Antibody substitutions against a glucose-1-phosphate thymidylyltransferase

The surface covered by this antibody Fv is a largely polar patch of short strands and adjoining loops on glucose-1-phosphate thymidylyltransferase from Nitrososphaerota. It presents lysines, glutamates, serines and asparagines, along with a tyrosine and a histidine.

Target sequence: MKTGSKIEGPVIIGDNCLIDSETYVGPNTSIGENSKLSKCNVANSIIMSNCVIDCHLNIRDSIISFNSQINSKKSDSESKLFLLGEGTKISL

Starting antibody: VH: EVQLVESGGGLVQPGGSLRLSCAASGFTLDDYYMHWVRQAPGKGLEWVAGIDPDDGDTYYADSVKGRFTISADTSKNTAYLQMNSLRAEDTAVYYCARGDDNSLLTFAYWGQGTLVTVSS VL: DIQMTQSPSSLSASVGDRVTITCRASQDIIPKLAWYQQKPGKAPKLLISWADELQSGVPSRFSGSGSGTDFTLTISSLQPEDFATYYCQQHFSYPLTFGQGTKVEIK

Computed backbone of the complex, before any changes:
């Protein structure tokens, strides 16, 4: 994946995911089908199906449940831990 | 052919204001982050501001927050830097730069630069 | 803010030498590190992004490595046109920051 993202395994990515520009997916991460990640850094996390993460955030040690959405106008170098239930919508 | 052309630089007194323009051609601004990067004479590079023209999100270096405003007009394919409360330490060549398709926060294309001199 | 520190500040080398420039980040930036070349009177030129991904049109004698906090730019066989100042830049988070630069002079 050289189209504006980098994936450093071990990683599991489900069908029909979009790992978009400026996105890093690091070790011990799983991403459920139909999820879209853009501009974010994610590692050591579980992202379930149908999630949208569109933010300049560094996400680690997180569980983001089905159909959740995260976006943010902020950029922060510190790691963020999210433990989100199904269908959570966060706008920062 | 991607081109970025800065204009609006010049001599201004401390406390004054200046507006820089960056006319883009060969691409549309709504696909790329746009940035301003400056370089004081004989010094290194300093990122100043960035904008996502499509969403309008803006970002600033601490040294210019509250004094500078980056903006974009996608209909004119032009980015701007409004500089207020200028100080001698703002003296620099100001470059407009475009992000890359693959690395949005790197500077793949640069203009020629426009000189801003802040002096009494 | 993420501080980027380059080493050395300057160096002299002969044509054909292997040259290594280092860049250290004040925190883990994963591989989100770019390298630029700047010649006097000119705008910088992007060489590498994502620590090791060479930009189109950049000669293969340039390479990058590193992840986390320590990164290197290597010129495998220095050429006369490589006489320039080199900057690293983290693209991990805003505010974006550059190293102070490393001037490479030909002996």

All structures and binding effects described here were computed, and none was checked by experiment. Numbering runs sequentially along each chain. Antibody residues are labelled heavy-chain or light-chain, and unlabelled residues belong to the target. Each variant was built on and compared with the current lead, initially the starting antibody, and its substitutions were kept only where stated.

1. Light-chain Lys32→Arg replaced a lysine that formed a salt bridge with Glu22 and hydrogen-bonded to its backbone and to Asn41. Predicted affinity was far lower. Arginine kept those bonds, but heavy-chain contacts with Gly4, Ser21 and Lys39 disappeared, suggesting that its bulkier tip shifted the fit.

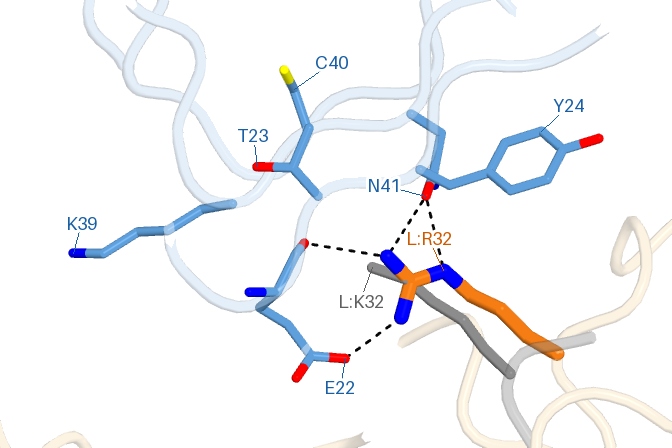
Light-chain Lys32→Arg near Glu22 and Asn41, with the old side chain gray, the new one orange and target residues blue. Here and below, any dashes link polar atoms that lie close in one sampled model; the text counts only contacts that most of the models share.

2. Heavy-chain Ser103→Asn altered a residue that only grazed Glu22. Predicted binding was essentially unchanged. Asparagine rested against Lys2, which also gained a salt bridge with heavy-chain Asp100, but these contacts apparently added little.

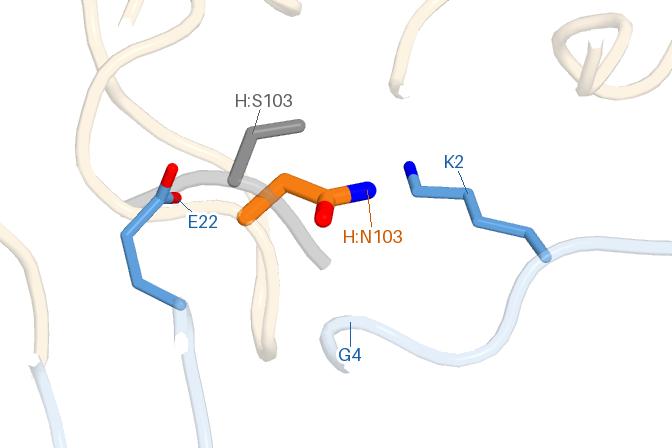
Heavy-chain Ser103→Asn near Lys2, Gly4 and Glu22.

3. Heavy-chain Asp57→Leu removed an acid paired with Lys73. Predicted affinity held steady. Leucine lay against Lys74, Asp76 and Ser77, and its neighbours also reached Ser77, perhaps offsetting the lost salt bridge.

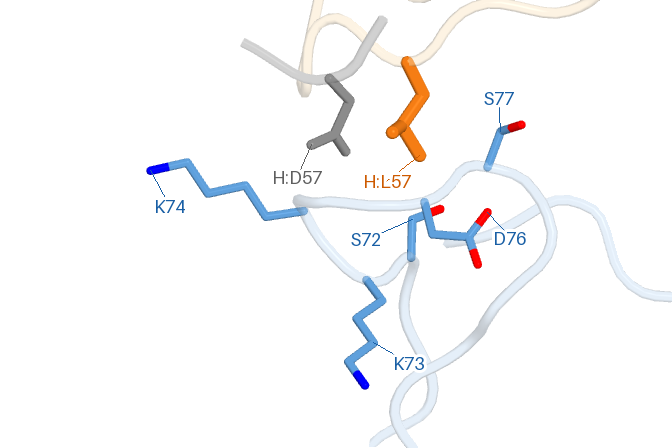
Heavy-chain Asp57→Leu beside Lys73, Lys74, Asp76 and Ser77.

4. Heavy-chain Tyr59→Asn + light-chain His91→Tyr changed a tyrosine that brushed His56, Lys73 and Ser75, and a histidine hydrogen-bonded to Glu22. A large predicted loss followed. Asparagine found no stable partner, and the new tyrosine scarcely reached Glu22. Poorer hydrogen bonding to that glutamate is a plausible cause, though neither substitution was tested alone.

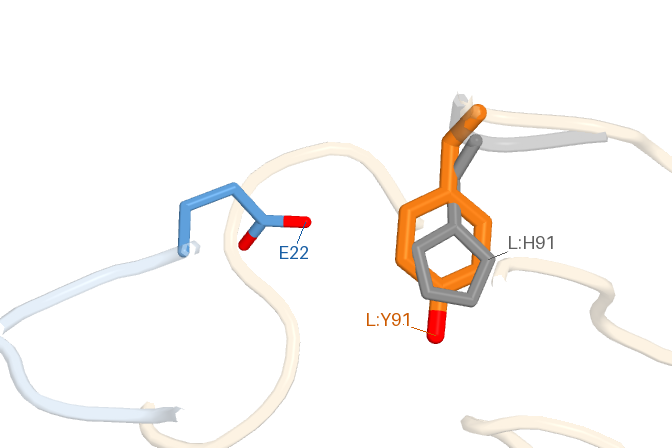
Light-chain His91→Tyr near Glu22, with the old antibody superimposed on the new pose.

5. Heavy-chain Leu105→Pro + light-chain Tyr94→His replaced two residues touching His56. The leucine also contacted Glu22 and the tyrosine Ser75, each through packing and a backbone hydrogen bond. The variant was predicted to bind far more weakly and could not be placed reliably on the target. Proline may have distorted its loop, but the cause remained unresolved.

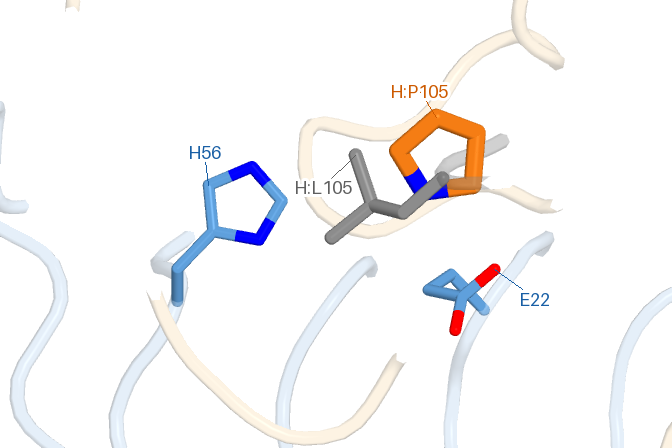
Heavy-chain Leu105→Pro near Glu22 and His56, overlaid on the earlier design's pose.

6. Heavy-chain Leu105→Arg + light-chain Gln27→Pro changed that same leucine and a glutamine hydrogen-bonded to Ser77. Predicted affinity fell sharply. Arginine kept the leucine's contacts and added a hydrogen bond to His56, while proline lost Ser77. Heavy-chain contacts with Gly4, Ser21 and Lys39 also went, so either substitution may have disturbed the fit.

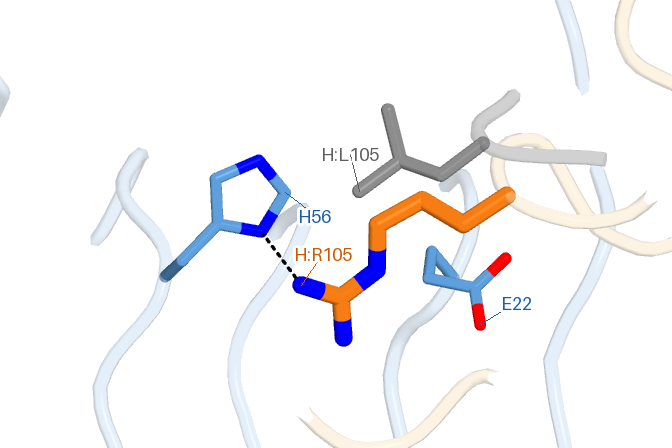
Heavy-chain Leu105→Arg beside Glu22 and His56.

7. Heavy-chain Leu105→Arg + light-chain Phe92→Tyr combined the arginine with a change to a ring lying against Asn41, Asn58 and Ser77. The predicted loss was again large. Arginine bonded to His56 as before, and tyrosine lacked the Ser77 contact. Arginine, common to both variants, may suit this site poorly, although it was never isolated.

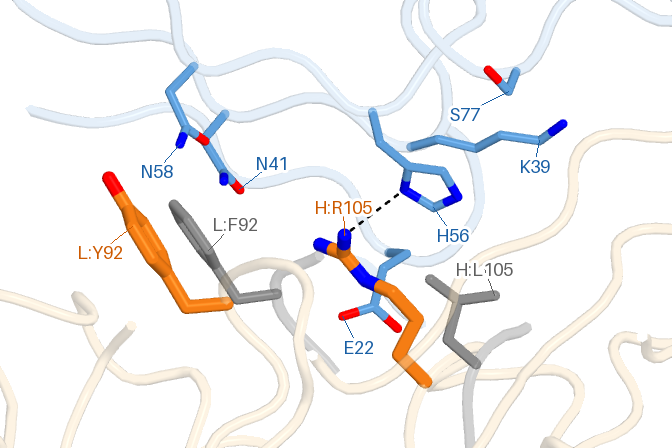
Heavy-chain Leu105→Arg + light-chain Phe92→Tyr among Glu22, Asn41, His56, Asn58 and Ser77.

8. Heavy-chain Asp54→Glu + heavy-chain Ser103→Gly altered an aspartate without a stable target contact and the serine near Glu22. Predicted affinity was lower. Glutamate formed a salt bridge with Lys39 but approached the target's own Asp54, and heavy-chain Tyr33 lost packing against Lys39 and His56. Charge repulsion or a loop loosened by glycine could have outweighed the new bridge.

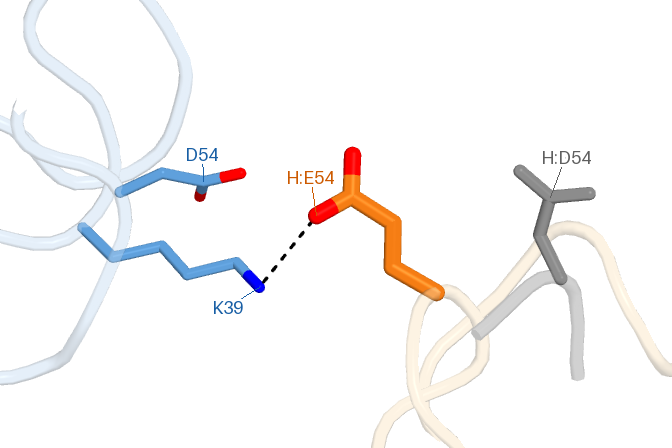
Heavy-chain Asp54→Glu near the target's Lys39 and Asp54.

9. Heavy-chain Tyr33→Leu removed a ring that touched Lys39 and His56 and hydrogen-bonded to the latter. The variant was predicted to bind about as tightly. Leucine only skimmed His56, implying that the tyrosine's contacts were dispensable.

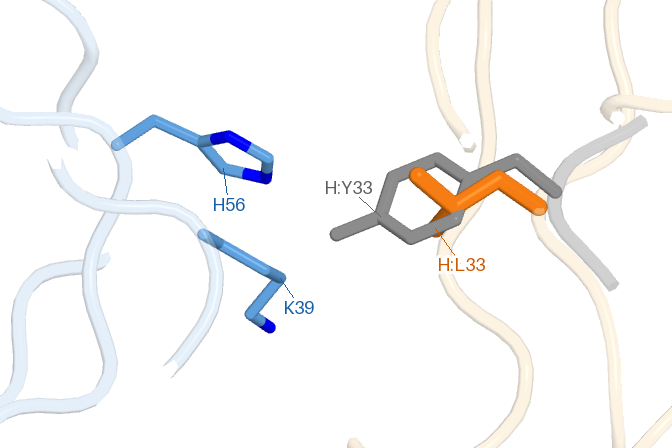
Heavy-chain Tyr33→Leu beside Lys39 and His56.

10. Heavy-chain Tyr59→Arg + heavy-chain Asp101→Glu changed the tyrosine brushing His56, Lys73 and Ser75, and an aspartate whose backbone bonded to Ser21. Predicted affinity barely moved. Arginine met Glu78 but sat near the positive Lys80, the Ser21 bond vanished, and heavy-chain Asp100 paired with Lys2. These effects may have cancelled.

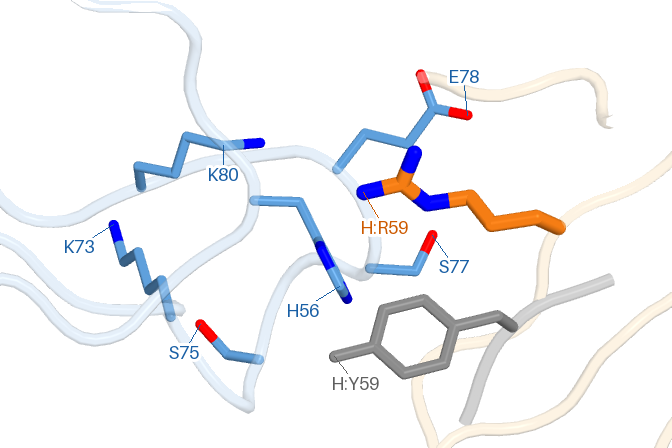
Heavy-chain Tyr59→Arg near His56, Ser75, Glu78 and Lys80.

11. Light-chain Ile30→Val + light-chain Gln55→Glu shortened a side chain touching Tyr24 and Asn41 and added charge at a position with no stable contact. The variant was predicted to bind more tightly and became the current lead. Valine kept Tyr24, and glutamate stayed out of contact. Light-chain Lys32 now packed against Asn41 and heavy-chain Tyr59 against Ser75, although heavy-chain Leu105 lost its backbone bond to Glu22. Valine may have made room for the lysine, but the added charge could also have contributed.

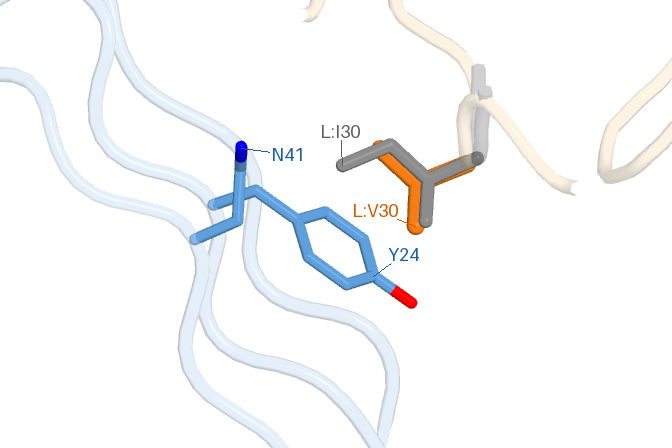
Light-chain Ile30→Val beside Tyr24 and Asn41.

12. Heavy-chain Tyr32→Gly + heavy-chain Asp54→Glu changed two residues lacking persistent target contacts. The result was a predicted gain, and both were carried forward. Neither new residue engaged the target, but heavy-chain Ser103 gained a hydrogen bond to Glu22 while its neighbours lost contacts with Gly4 and Ser21. That loop may have resettled, as direct contacts did not explain the result.

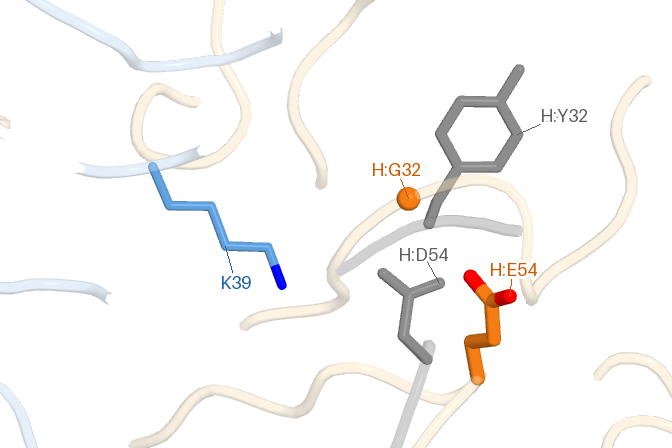
Heavy-chain Tyr32→Gly + heavy-chain Asp54→Glu, shown with Lys39.

13. Light-chain Tyr94→Met replaced a residue that lay against His56 and Ser75 and bonded to Ser75 through its backbone. Predicted affinity was higher, making this the current lead. Methionine preserved those contacts, and neighbouring light-chain Ser93 gained hydrogen bonds to Ser75 and the Ser77 backbone. The slimmer, flexible side chain probably let the two loops fit together better.

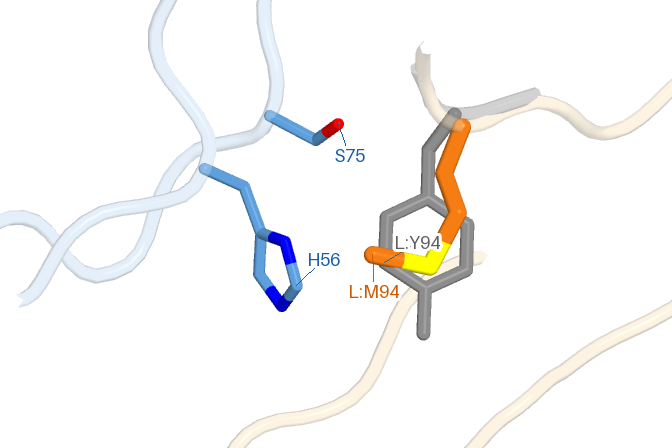
Light-chain Tyr94→Met beside His56 and Ser75.

14. Heavy-chain Ser103→Gly + light-chain Met94→Tyr removed the hydroxyl bonded to Glu22 and replaced the methionine against His56 and Ser75. This variant was predicted to bind more weakly. Glycine hardly reached Glu22, and although tyrosine kept the methionine's contacts, light-chain Ser93 lost both hydrogen bonds. Undoing the previous substitution could explain the decline, despite contacts gained elsewhere, so glycine's share was uncertain.

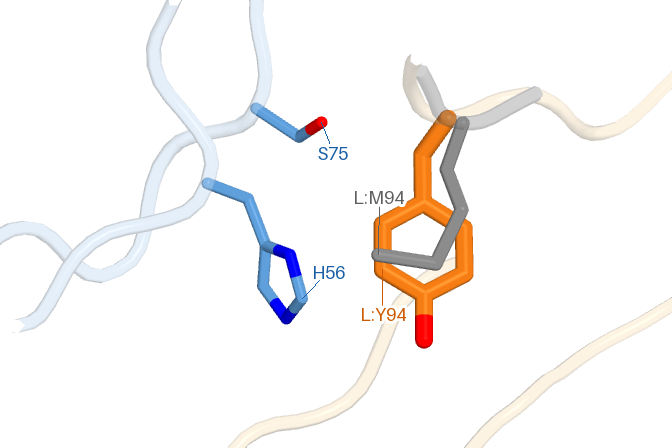
Light-chain Met94→Tyr beside His56 and Ser75.

15. Heavy-chain Tyr59→Glu replaced a ring that by now rested on His56 and Ser75. It brought a predicted loss. Glutamate hydrogen-bonded to the Ser75 backbone, which apparently did not repay the missing packing.

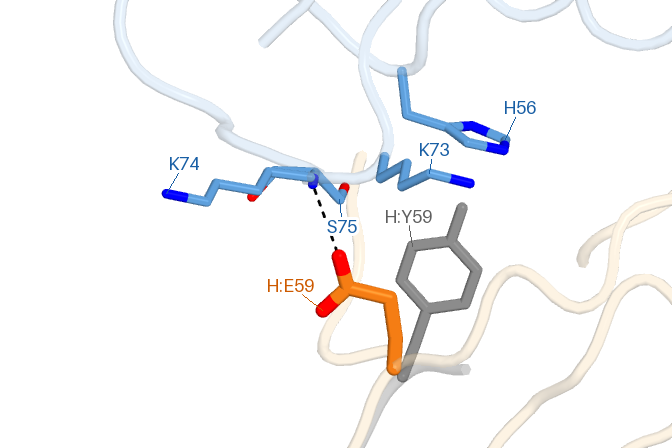
Heavy-chain Tyr59→Glu near His56, Lys73, Lys74 and Ser75.

16. Heavy-chain Leu104→Phe + light-chain Ser93→Thr enlarged a leucine touching Ser21, Glu22 and Lys39, and the serine bonded to Ser75 and Ser77. Predicted affinity dropped. Phenylalanine added contact with His56, while threonine lost the bond to the Ser77 backbone. Extra bulk at either site may have been responsible.

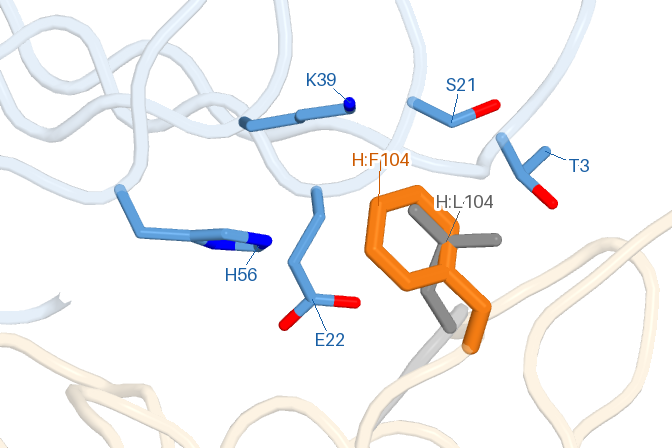
Heavy-chain Leu104→Phe among Ser21, Glu22, Lys39 and His56.

17. Light-chain Pro31→Leu changed a residue lying against Lys6, Glu8 and Tyr24. Predicted binding stayed about level. Leucine covered the same residues, which seemingly sufficed even though light-chain Trp50 and light-chain Asp52 lost polar bonds to Lys6.

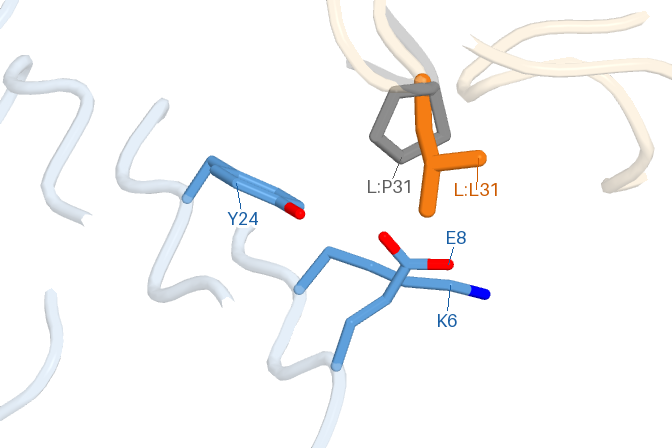
Light-chain Pro31→Leu beside Lys6, Glu8 and Tyr24.

18. Light-chain Lys32→Gly + light-chain Glu53→Leu removed the lysine holding Glu22 and Asn41 and an acid paired with Lys6. Predicted affinity was far lower, and no reliable binding arrangement emerged. Losing two charge pairs was a likely cause, though their contributions could not be separated.

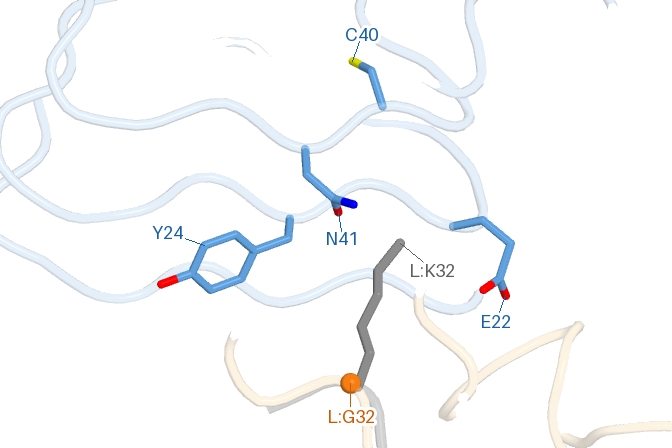
Light-chain Lys32→Gly near Glu22, Tyr24 and Asn41.

The best design was variant 13, which carried heavy-chain Tyr32→Gly + heavy-chain Asp54→Glu + light-chain Ile30→Val + light-chain Gln55→Glu + light-chain Tyr94→Met. It was predicted to bind far more tightly than the starting antibody, with a confidently modelled interface.

Final antibody: VH: EVQLVESGGGLVQPGGSLRLSCAASGFTLDDGYMHWVRQAPGKGLEWVAGIDPEDGDTYYADSVKGRFTISADTSKNTAYLQMNSLRAEDTAVYYCARGDDNSLLTFAYWGQGTLVTVSS VL: DIQMTQSPSSLSASVGDRVTITCRASQDIVPKLAWYQQKPGKAPKLLISWADELESGVPSRFSGSGSGTDFTLTISSLQPEDFATYYCQQHFSMPLTFGQGTKVEIK

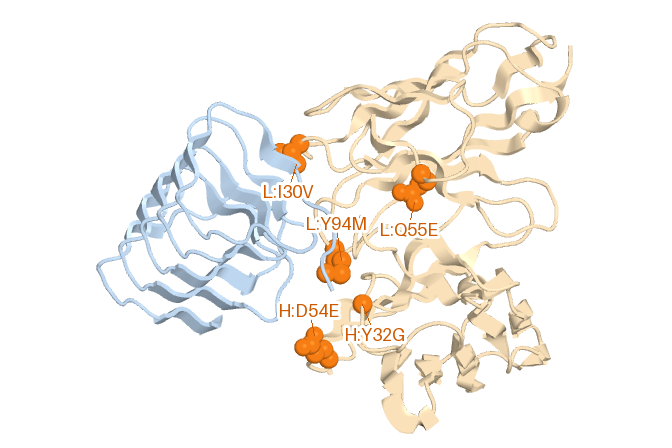
The final complex, with the target pale blue, the antibody pale orange and side chains that differ from the start as orange spheres.

The predictions favored a binder that surrounded Glu22 with light-chain Lys32 for charge, light-chain His91 and heavy-chain Ser103 for hydrogen bonds, and leucines at heavy-chain positions 104 and 105 for packing. Along His56, Ser75 and Ser77, they favored flexible light-chain Met94 beside small, polar light-chain Ser93, flanked by the rings of light-chain Phe92 and heavy-chain Tyr59. Compact light-chain Val30 covered Tyr24, while light-chain Trp50 and acids at light-chain positions 52 and 53 met Lys6. Several of these preferences rested on paired substitutions or on contacts alone.

Leucine was tolerated at heavy-chain positions 33 and 57 and light-chain position 31. The predictions argued against replacing light-chain Lys32 or putting glutamate at heavy-chain position 59 and, less certainly, against added bulk, proline or arginine in place of the histidine and leucines around Glu22. A new direct contact was not enough to raise predicted affinity: the predicted gains came with substitutions that appeared to help existing residues fit the target better.